Interviewer: The target is a SycD/LcrH family type III secretion system chaperone from Sutterellaceae, possibly just one domain of it. Its sequence: MAQEGSLLLSNEQLRQLIAGLMDGQTVARVTGVSDETLESMYALAHGLYTSGSHHDAQVVFQALCVYNPNDYRFWMGLAGSRQALEQYAAAIDAYQMAAVSTQLSTPEPFLFAARCLLKLGRKDDAVIAIKALLKLGDSADPRHTEIHNKAKALLALLEKED

The starting design is a 94-residue minibinder: MSLKELVREKLEEFMEKNKDDEDYDEELDEEILDLVDKIFDEFDDEDDEEEAFFLLAKVLGVIYVKSGGKKSGGNRDIRKFIFFLIMIYLERRR

Folding the sequences together gives this model.
Amino acid sequence: MAQEGSLLLSNEQLRQLIAGLMDGQTVARVTGVSDETLESMYALAHGLYTSGSHHDAQVVFQALCVYNPNDYRFWMGLAGSRQALEQYAAAIDAYQMAAVSTQLSTPEPFLFAARCLLKLGRKDDAVIAIKALLKLGDSADPRHTEIHNKAKALLALLEKED
Amino acid sequence: MSLKELVREKLEEFMEKNKDDEDYDEELDEEILDLVDKIFDEFDDEDDEEEAFFLLAKVLGVIYVKSGGKKSGGNRDIRKFIFFLIMIYLERRR
Repeated sequence: MAQEGSLLLSNEQLRQLIAGLMDGQTVARVTGVSDETLESMYALAHGLYTSGSHHDAQVVFQALCVYNPNDYRFWMGLAGSRQALEQYAAAIDAYQMAAVSTQLSTPEPFLFAARCLLKLGRKDDAVIAIKALLKLGDSADPRHTEIHNKAKALLALLEKED
Repeated sequence: MSLKELVREKLEEFMEKNKDDEDYDEELDEEILDLVDKIFDEFDDEDDEEEAFFLLAKVLGVIYVKSGGKKSGGNRDIRKFIFFLIMIYLERRR
């Protein structure tokens, strides 16, 4: 009991988490969970999501995010599951971590986050997110260009509604 | 100013604004600032500051996710810190 700080981890657990992430040693690798096991869990979560079992998909994606917080797919799956459950604020949190997982190198999570902000009635925040995502990514990557084009179209629509 | 100094300065400003909140947790604030120092002090090179920054965000994200969304004094503020870190980074890139 006295070993846990307000961050819900003991000081030793926290040091281990920091050191592990610095060395690329995810919780999965430290605990012996194989990459194949993580891929099987991902396939399960994805199948649950596509079958409409969004609450169960969220549970599995959440575990995947703990096992390997560096995997973009896991955070996007968690966010998508939360969005399907109409938990828009929680989905935005997970989209933010998806962006973090790529060192903010891809604009895609911010487009989804902007859509969630619109569902919450937070138009000004959505515009801020869209403008920010247009500064991210690689213009030579057609996946990023596609996201930018969608963001520009959305921005134009939002500015016309003024 | 260094990314560490910017992060600390902005977090301290954020924490000061929230001191009057009903769920304010001074111990959490001190632990967050200590975490910033621990993480950035693991890196010796100015070019590693972005690596330290994203490590900090990932550590907070893992703590957030392990809570499972359960209410506790600490977990209410972690979402706000992660969001705040992202905004700090985006403003620096302007």

Where does it sit?

Designer: Its second helix lies against the target's Leu7, Leu14, Ile18 and Met22. Its third runs past Leu17, Leu21, Val66 and Asn70, and its fourth covers a stretch from Asp93 to Leu136. Every structure and binding change here comes from computation, with nothing measured. Each step is compared with the parent sequence, the best design up to that point.

Interviewer: The binder's Leu90, on helix 4, rests against the target's Leu136. L90I: keep or toss?

Designer: Keep; predicted binding improves, so this becomes the parent sequence. Ile90 touches the target's Lys135 as well as Leu136. It is just as greasy as leucine but branches nearer the backbone, which probably fits this patch better.

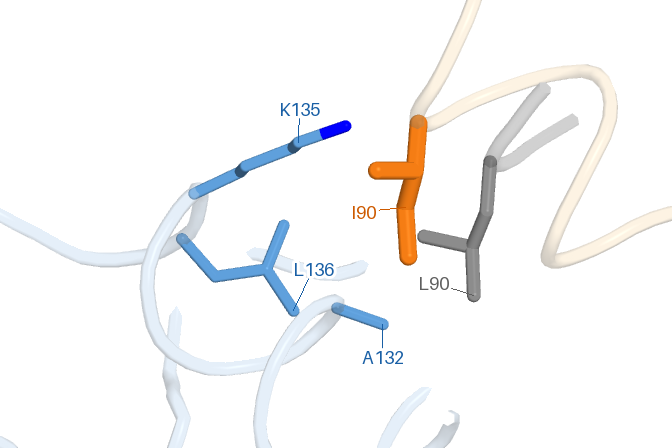
L90I beside the target's Ala132, Lys135 and Leu136, with the old side chain gray, the new one orange and target residues blue. Each close-up shows one of several predicted models, with close polar atoms joined by dashes; the text counts only contacts that most of the models share.

Interviewer: The binder's Val59, on helix 3, contacts the target's Leu17. Up, down or flat for V59L?

Designer: Down, in the prediction, so valine stays. Leucine reaches the target's Ile18 and Leu21 too, but the binder's Glu31 loses its hold on Gly5 and Ser6, and its Leu55 leaves Met22. The extra bulk may push the surrounding surfaces apart.

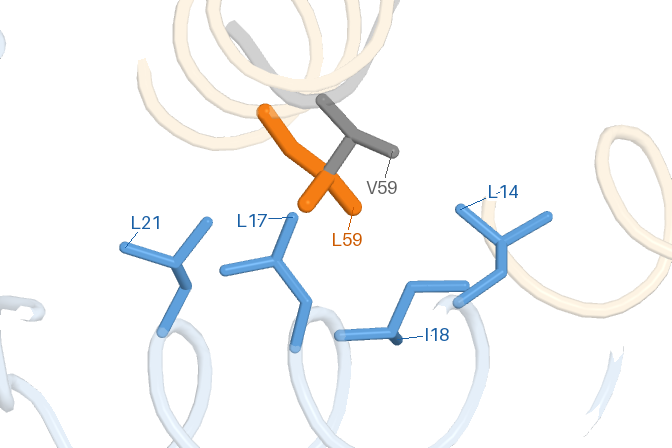
V59L among the target's Leu14, Leu17, Ile18 and Leu21.

Interviewer: The binder's Glu31, on helix 2, hydrogen-bonds to the target's backbone at Ser6 and Leu7, while its Val62 meets Leu17 and Pro69. Better or worse after E31K and V62I?

Designer: Worse, the model suggests, and both are dropped. Ile62 keeps the same partners, while Lys31 only leans on the target's Leu7. Lysine cannot accept backbone hydrogen bonds as glutamate can, a plausible cost, though the swaps aren't separated.

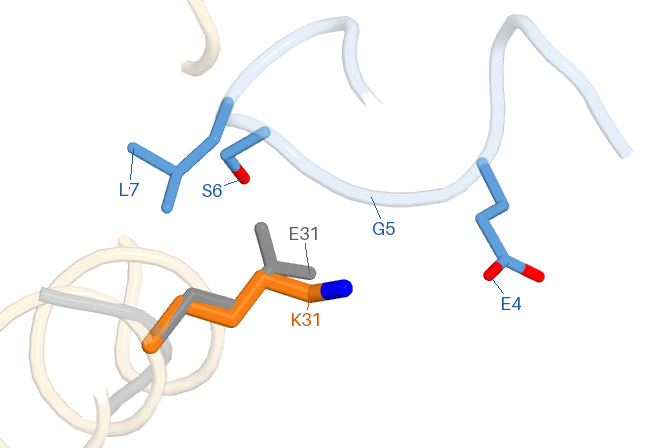
E31K near the target's Gly5, Ser6 and Leu7.

Interviewer: Back to the binder's Ile90, against the target's Lys135 and Leu136. What does I90N do to the interaction?

Designer: It is predicted to loosen it greatly, so isoleucine remains. Asparagine only grazes the target's Leu104, Ala132 and Leu136. A polar amide likely makes poor cover for this nonpolar surface.

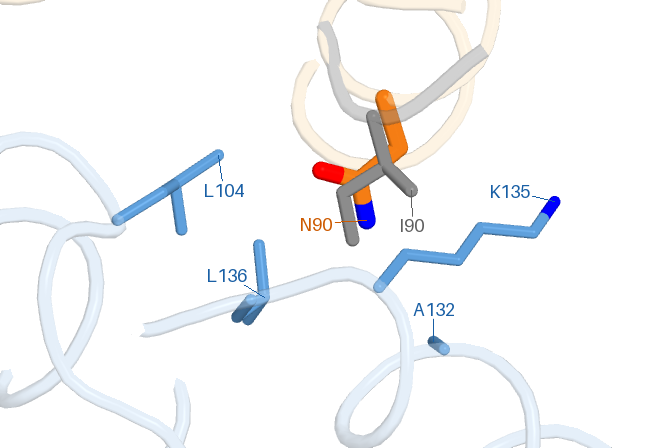
I90N with the target's Leu104, Ala132, Lys135 and Leu136.

Interviewer: The binder's Gly68, in a loop, just brushes the target's Gln62, and its Phe83, on helix 4, skims Gln96 and Ile128. With G68Y and F83H, does it bind more tightly or more loosely?

Designer: More tightly, as modelled, and both join the parent sequence. Tyr68 lies on the target's Ala90, His83 hydrogen-bonds to Gln96, and the binder's Ser67 now meets Leu8. A ring supplies surface that glycine lacks, and histidine offers a polar partner that phenylalanine cannot. Either or both could explain the gain.

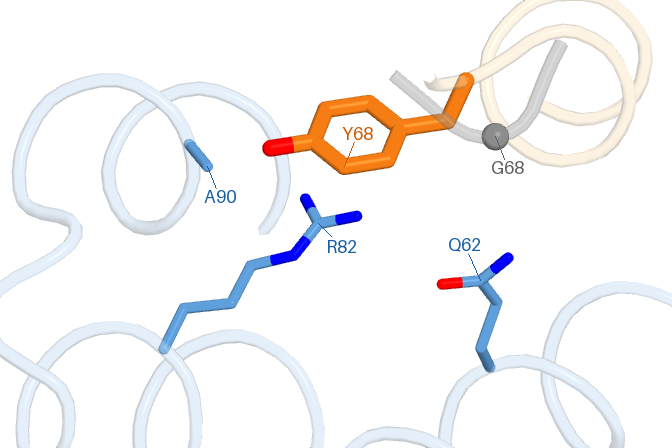
G68Y near the target's Gln62, Arg82 and Ala90.

Interviewer: With that Tyr68 on the target's Ala90, does Y68H improve binding?

Designer: No, the prediction is roughly neutral, and tyrosine stays. Histidine settles against the target's Arg82 instead. Apparently either ring can find a surface here.

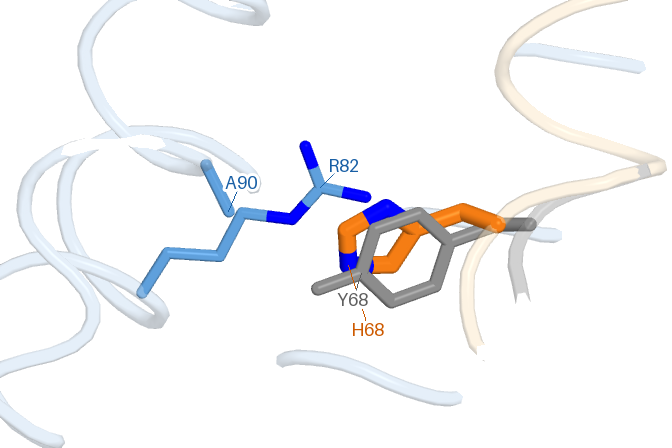
Y68H beside the target's Arg82 and Ala90.

Interviewer: The binder's Arg79, on helix 4, forms a salt bridge with the target's Asp93. R79Y: keep or toss?

Designer: Toss; computed binding worsens sharply. Tyrosine still touches Asp93, but the salt bridge is gone. That suggests the aspartate needs an opposite charge, and contact alone is no substitute.

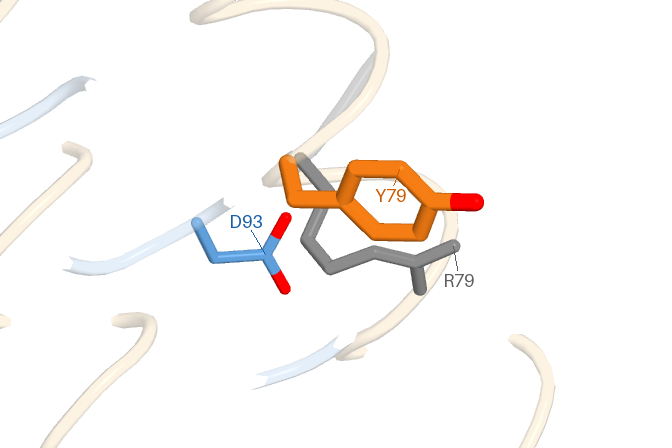
R79Y next to the target's Asp93.

Interviewer: The binder's loop residue Asp25 grazes the target's Ser6, its Val59 sits on Leu17, and its Tyr89 on Leu104. Up, down or flat for D25S, V59E and Y89D together?

Designer: Far down, by prediction, and none is kept. The model finds no reliable placement for the binder, so there are no new contacts to read. Putting acids against leucines is a likely problem, since burying a charge is costly, but no single swap can be blamed.

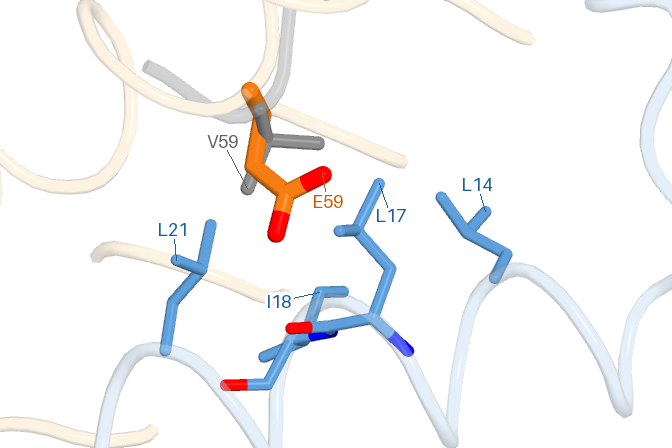
V59E, laid onto the earlier design's pose, with the target's Leu14, Leu17, Ile18 and Leu21.

Interviewer: The binder's Leu28, on helix 2, touches the target's Ser6 and Leu7, and its Tyr68 covers Ala90. Better or worse with L28F and Y68G?

Designer: It is expected to bind worse, so the parent sequence stands. Phe28 finds no lasting contact, Gly68 hardly reaches the target's Gln62, and the binder's Ser67 leaves Leu8. Its Tyr64 gains a hydrogen bond to the target's Arg82, but that seemingly cannot offset the lost packing.

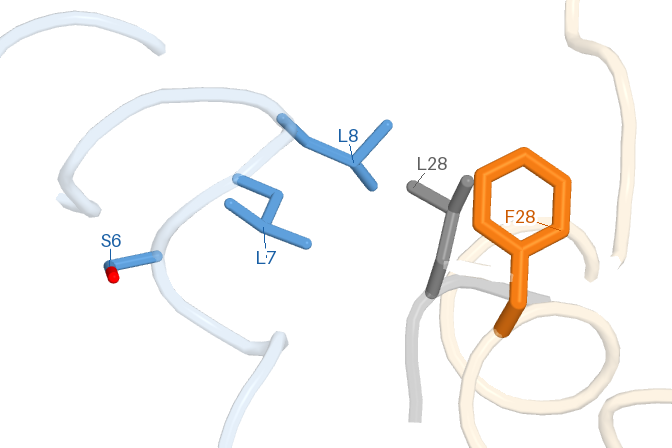
L28F near the target's Ser6, Leu7 and Leu8.

Interviewer: The binder's Leu35 spans the target's Leu14 and Ile18, and its Ile63 spans Leu7 and Leu9. What do L35I and I63V do?

Designer: They loosen the modelled interaction and are set aside. Ile35 retains only the target's Leu14, and Val63 only Leu7. Both are still hydrophobic, but they probably lack the reach to bridge these residues.

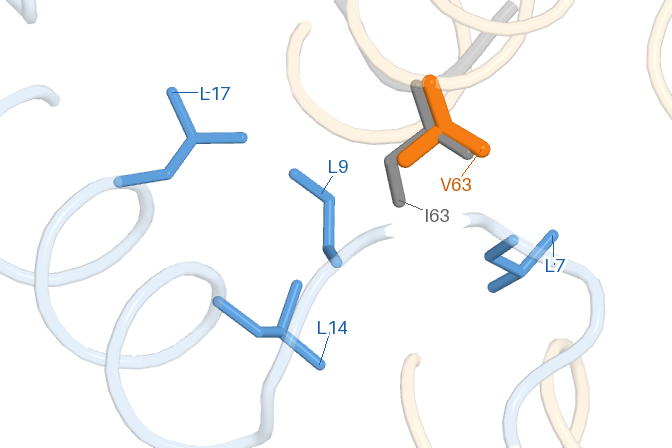
I63V with the target's Leu7, Leu9, Leu14 and Leu17.

Interviewer: Next come L28F, G74K and R93K. The binder's Leu28 is on the target's Ser6 and Leu7, its Gly74 has no stable partner, and its Arg93 hydrogen-bonds to the backbone of Leu104. Tighter or looser?

Designer: Tighter, in the prediction, and all three carry forward. Phe28 now lies on the target's Leu7. Lys74, on helix 4, hydrogen-bonds to the backbone of Ser6 and rests on Leu8, while Lys93 has no lasting contact. The binder's Ile32 and Lys66 also pick up Leu7 and Leu8 respectively, although its Ile63 loses Leu9. A better grip on the target's N-terminal loop may be the reason, but the credit belongs to the set.

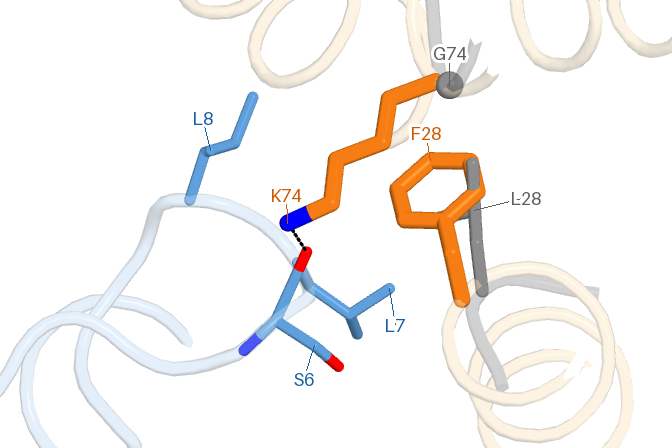
L28F and G74K around the target's Ser6, Leu7 and Leu8.

Interviewer: The binder's Asp21 makes no regular contact, its Lys66 lies along the target's Leu8 and Leu9, and its Tyr68 now meets Arg82 and Ala90. Do D21E, K66A and Y68G improve binding?

Designer: No, they make predicted binding much worse and are discarded. Glu21 stays unengaged, Ala66 scarcely touches the target's Val66, and Gly68 scarcely touches Gln62. The binder's Glu31 and Ile32 also slip off Leu7. Stripping two large neighbouring side chains likely removes too much surface.

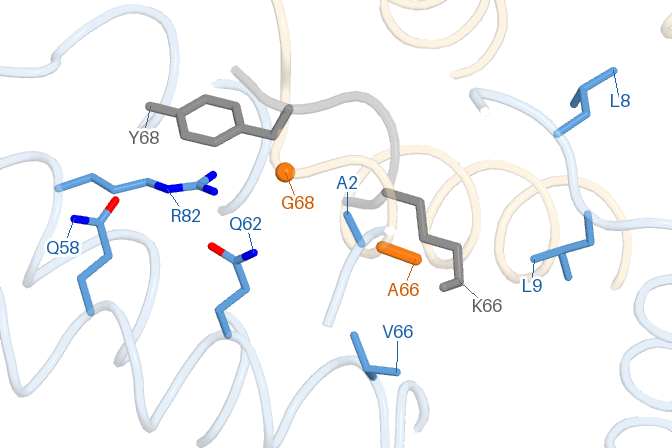
Y68G and K66A near the target's Leu8, Leu9, Gln62, Val66 and Arg82.

Interviewer: Besides Lys66 on those leucines, the binder's Ser67 brushes the target's Leu8, and its Glu91 forms a salt bridge with Lys135. K66R, S67E and E91R: keep or toss?

Designer: Toss; modelled binding worsens. Arg66 shifts to the target's Leu9 and Val66, Glu67 takes up Leu8, and Arg91 has no stable partner. The binder's Tyr64 and Lys74 lose hydrogen bonds as well. Reversing the charge opposite the target's Lys135 could contribute, though it isn't tested alone.

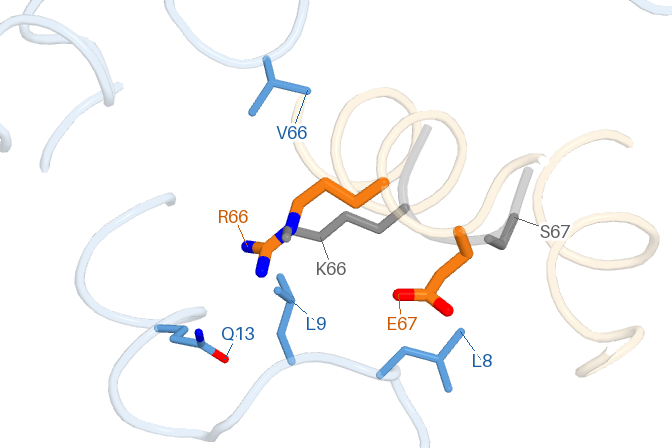
K66R and S67E with the target's Leu8, Leu9, Gln13 and Val66.

Interviewer: The binder's Glu27 grazes the target's Ser6, its Lys58 hydrogen-bonds to Asn70 and Gln103, and its Ile90 covers Ala132, Lys135 and Leu136. Up, down or flat for E27K, K58E and I90S?

Designer: Steeply down, as computed, so nothing changes. No trustworthy bound arrangement emerges. Glutamate cannot donate hydrogen bonds as lysine does, and serine is small and polar where asparagine already fares poorly, so either might be responsible.

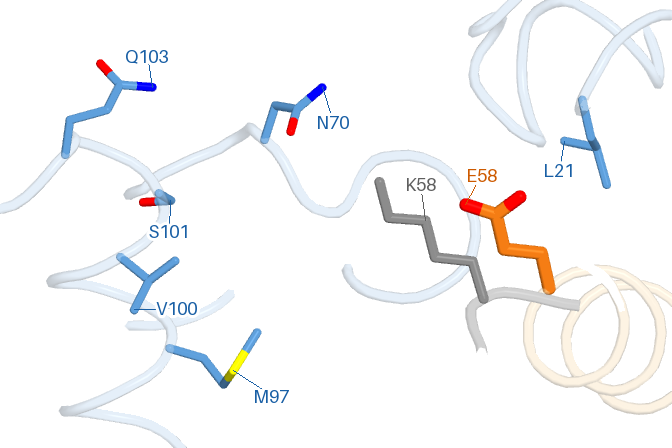
K58E near the target's Asn70, Met97, Val100 and Gln103.

Interviewer: The binder's Glu42, on helix 2, touches the target's Met22, and its Lys66 still lines Leu8 and Leu9. Better or worse after E42L and K66A?

Designer: Worse, according to the prediction, and neither stays. Leu42 keeps the target's Met22, but Ala66 again makes only a faint contact with Val66. The binder's Tyr64 and His83 lose hydrogen bonds to Arg82 and Gln96. Lysine's long carbon chain may be useful packing, although K66A always comes with other swaps.

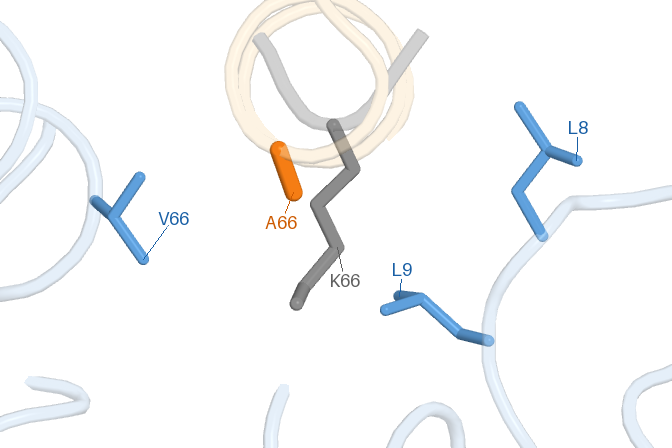
K66A beside the target's Leu8, Leu9 and Val66.

Interviewer: The binder's Leu55 rests on the target's Leu21 and Met22, its Gly61 sits just off Trp75 and Met97, and its Glu91 pairs with Lys135. What do L55A, G61A and E91Q do?

Designer: They loosen the predicted interaction a great deal and are dropped. Ala55 keeps only the target's Leu21, and Gln91 loses the salt bridge. Ala61 does contact Trp75 and Met97, but that could be crowding as easily as a good fit. The three effects can't be untangled.

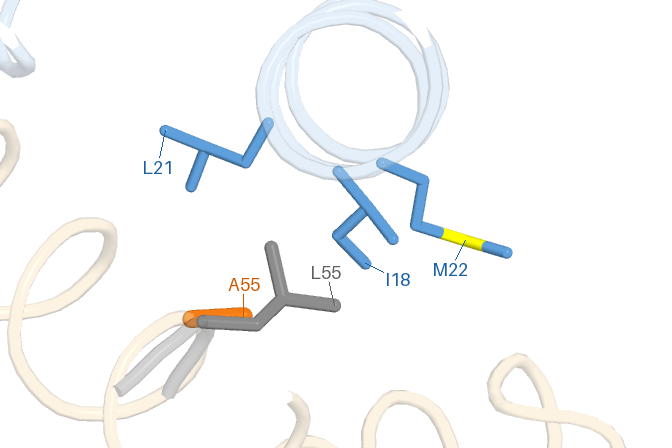
L55A with the target's Ile18, Leu21 and Met22.

Interviewer: The binder's Phe54, on helix 3, lies against the target's Gln103 and Leu104, and its Ser67 is at the edge of Leu8. Tighter or looser with F54E and S67F?

Designer: Much looser, the model indicates, so both go. It cannot position the binder with confidence. An acid may be a poor replacement for a ring against leucine, or Phe67 may be too bulky; there are no contacts to settle it.

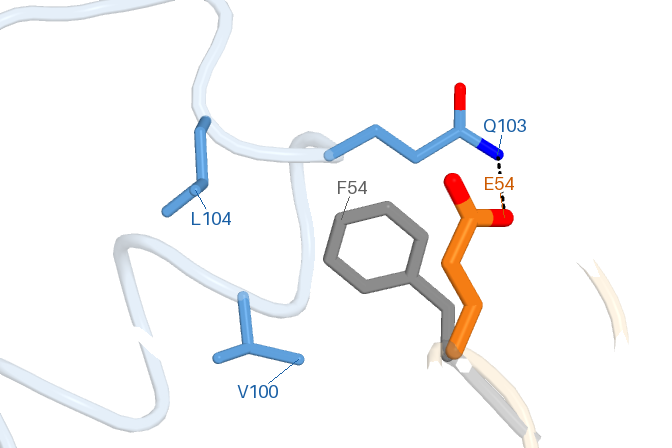
F54E near the target's Val100, Gln103 and Leu104.

Interviewer: The binder's Leu55 is on the target's Leu21 and Met22, its Lys58 bonds to Asn70 and Gln103, and its Ile90 covers Ala132, Lys135 and Leu136. Do L55H, K58R and I90T improve binding?

Designer: No, expected binding is far worse, and the parent sequence stands. His55 keeps only the target's Leu21, Arg58 bonds only to Asn70, and Thr90 holds only Leu136. Threonine branches like isoleucine, hinting that branching without enough nonpolar surface falls short, though all three positions lose contact.

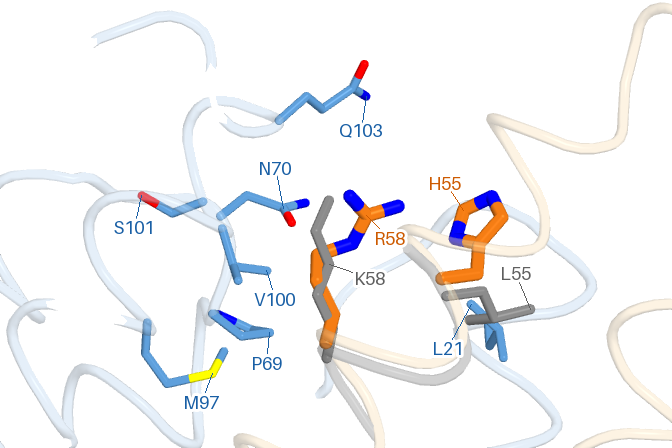
K58R and L55H with the target's Leu21, Asn70, Val100 and Gln103.

Interviewer: Which design comes out best overall?

Designer: The one carrying L28F, G68Y, G74K, F83H, L90I and R93K. It is predicted to bind far better than the start, with a confidently modelled interface. Its sequence: MSLKELVREKLEEFMEKNKDDEDYDEEFDEEILDLVDKIFDEFDDEDDEEEAFFLLAKVLGVIYVKSYGKKSGKNRDIRKFIHFLIMIYIERKR

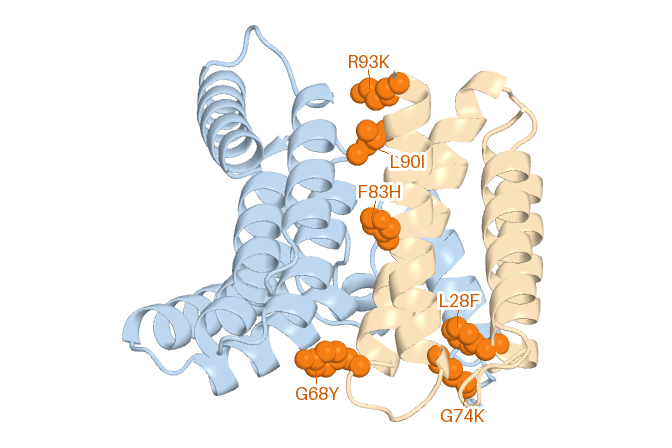
The whole final complex, with the target pale blue, the binder pale orange and side chains that differ from the start as orange spheres.

Interviewer: So what does this target want from a binder?

Designer: The predictions favor well-fitted hydrophobic packing with a few matched polar partners. Single swaps give the clearest evidence: isoleucine at binder position 90 for the patch around the target's Leu136, compact valine at 59 against Leu17, and arginine at 79 opposite Asp93. At binder position 68, tyrosine and histidine serve about equally.

Grouped swaps point more tentatively to the binder's Leu35, Phe54, Leu55 and Ile63 for nonpolar cover, and to its Phe28, Lys66 and Lys74 along the target's N-terminal loop. They also favor the binder's Lys58 by the target's Asn70 and Gln103, His83 by Gln96, and Glu91 by Lys135.

The predictions argue against polar or charged groups on the hydrophobic patches, broken salt bridges, trimming side chains that span several target residues, and extra bulk where the fit is already close.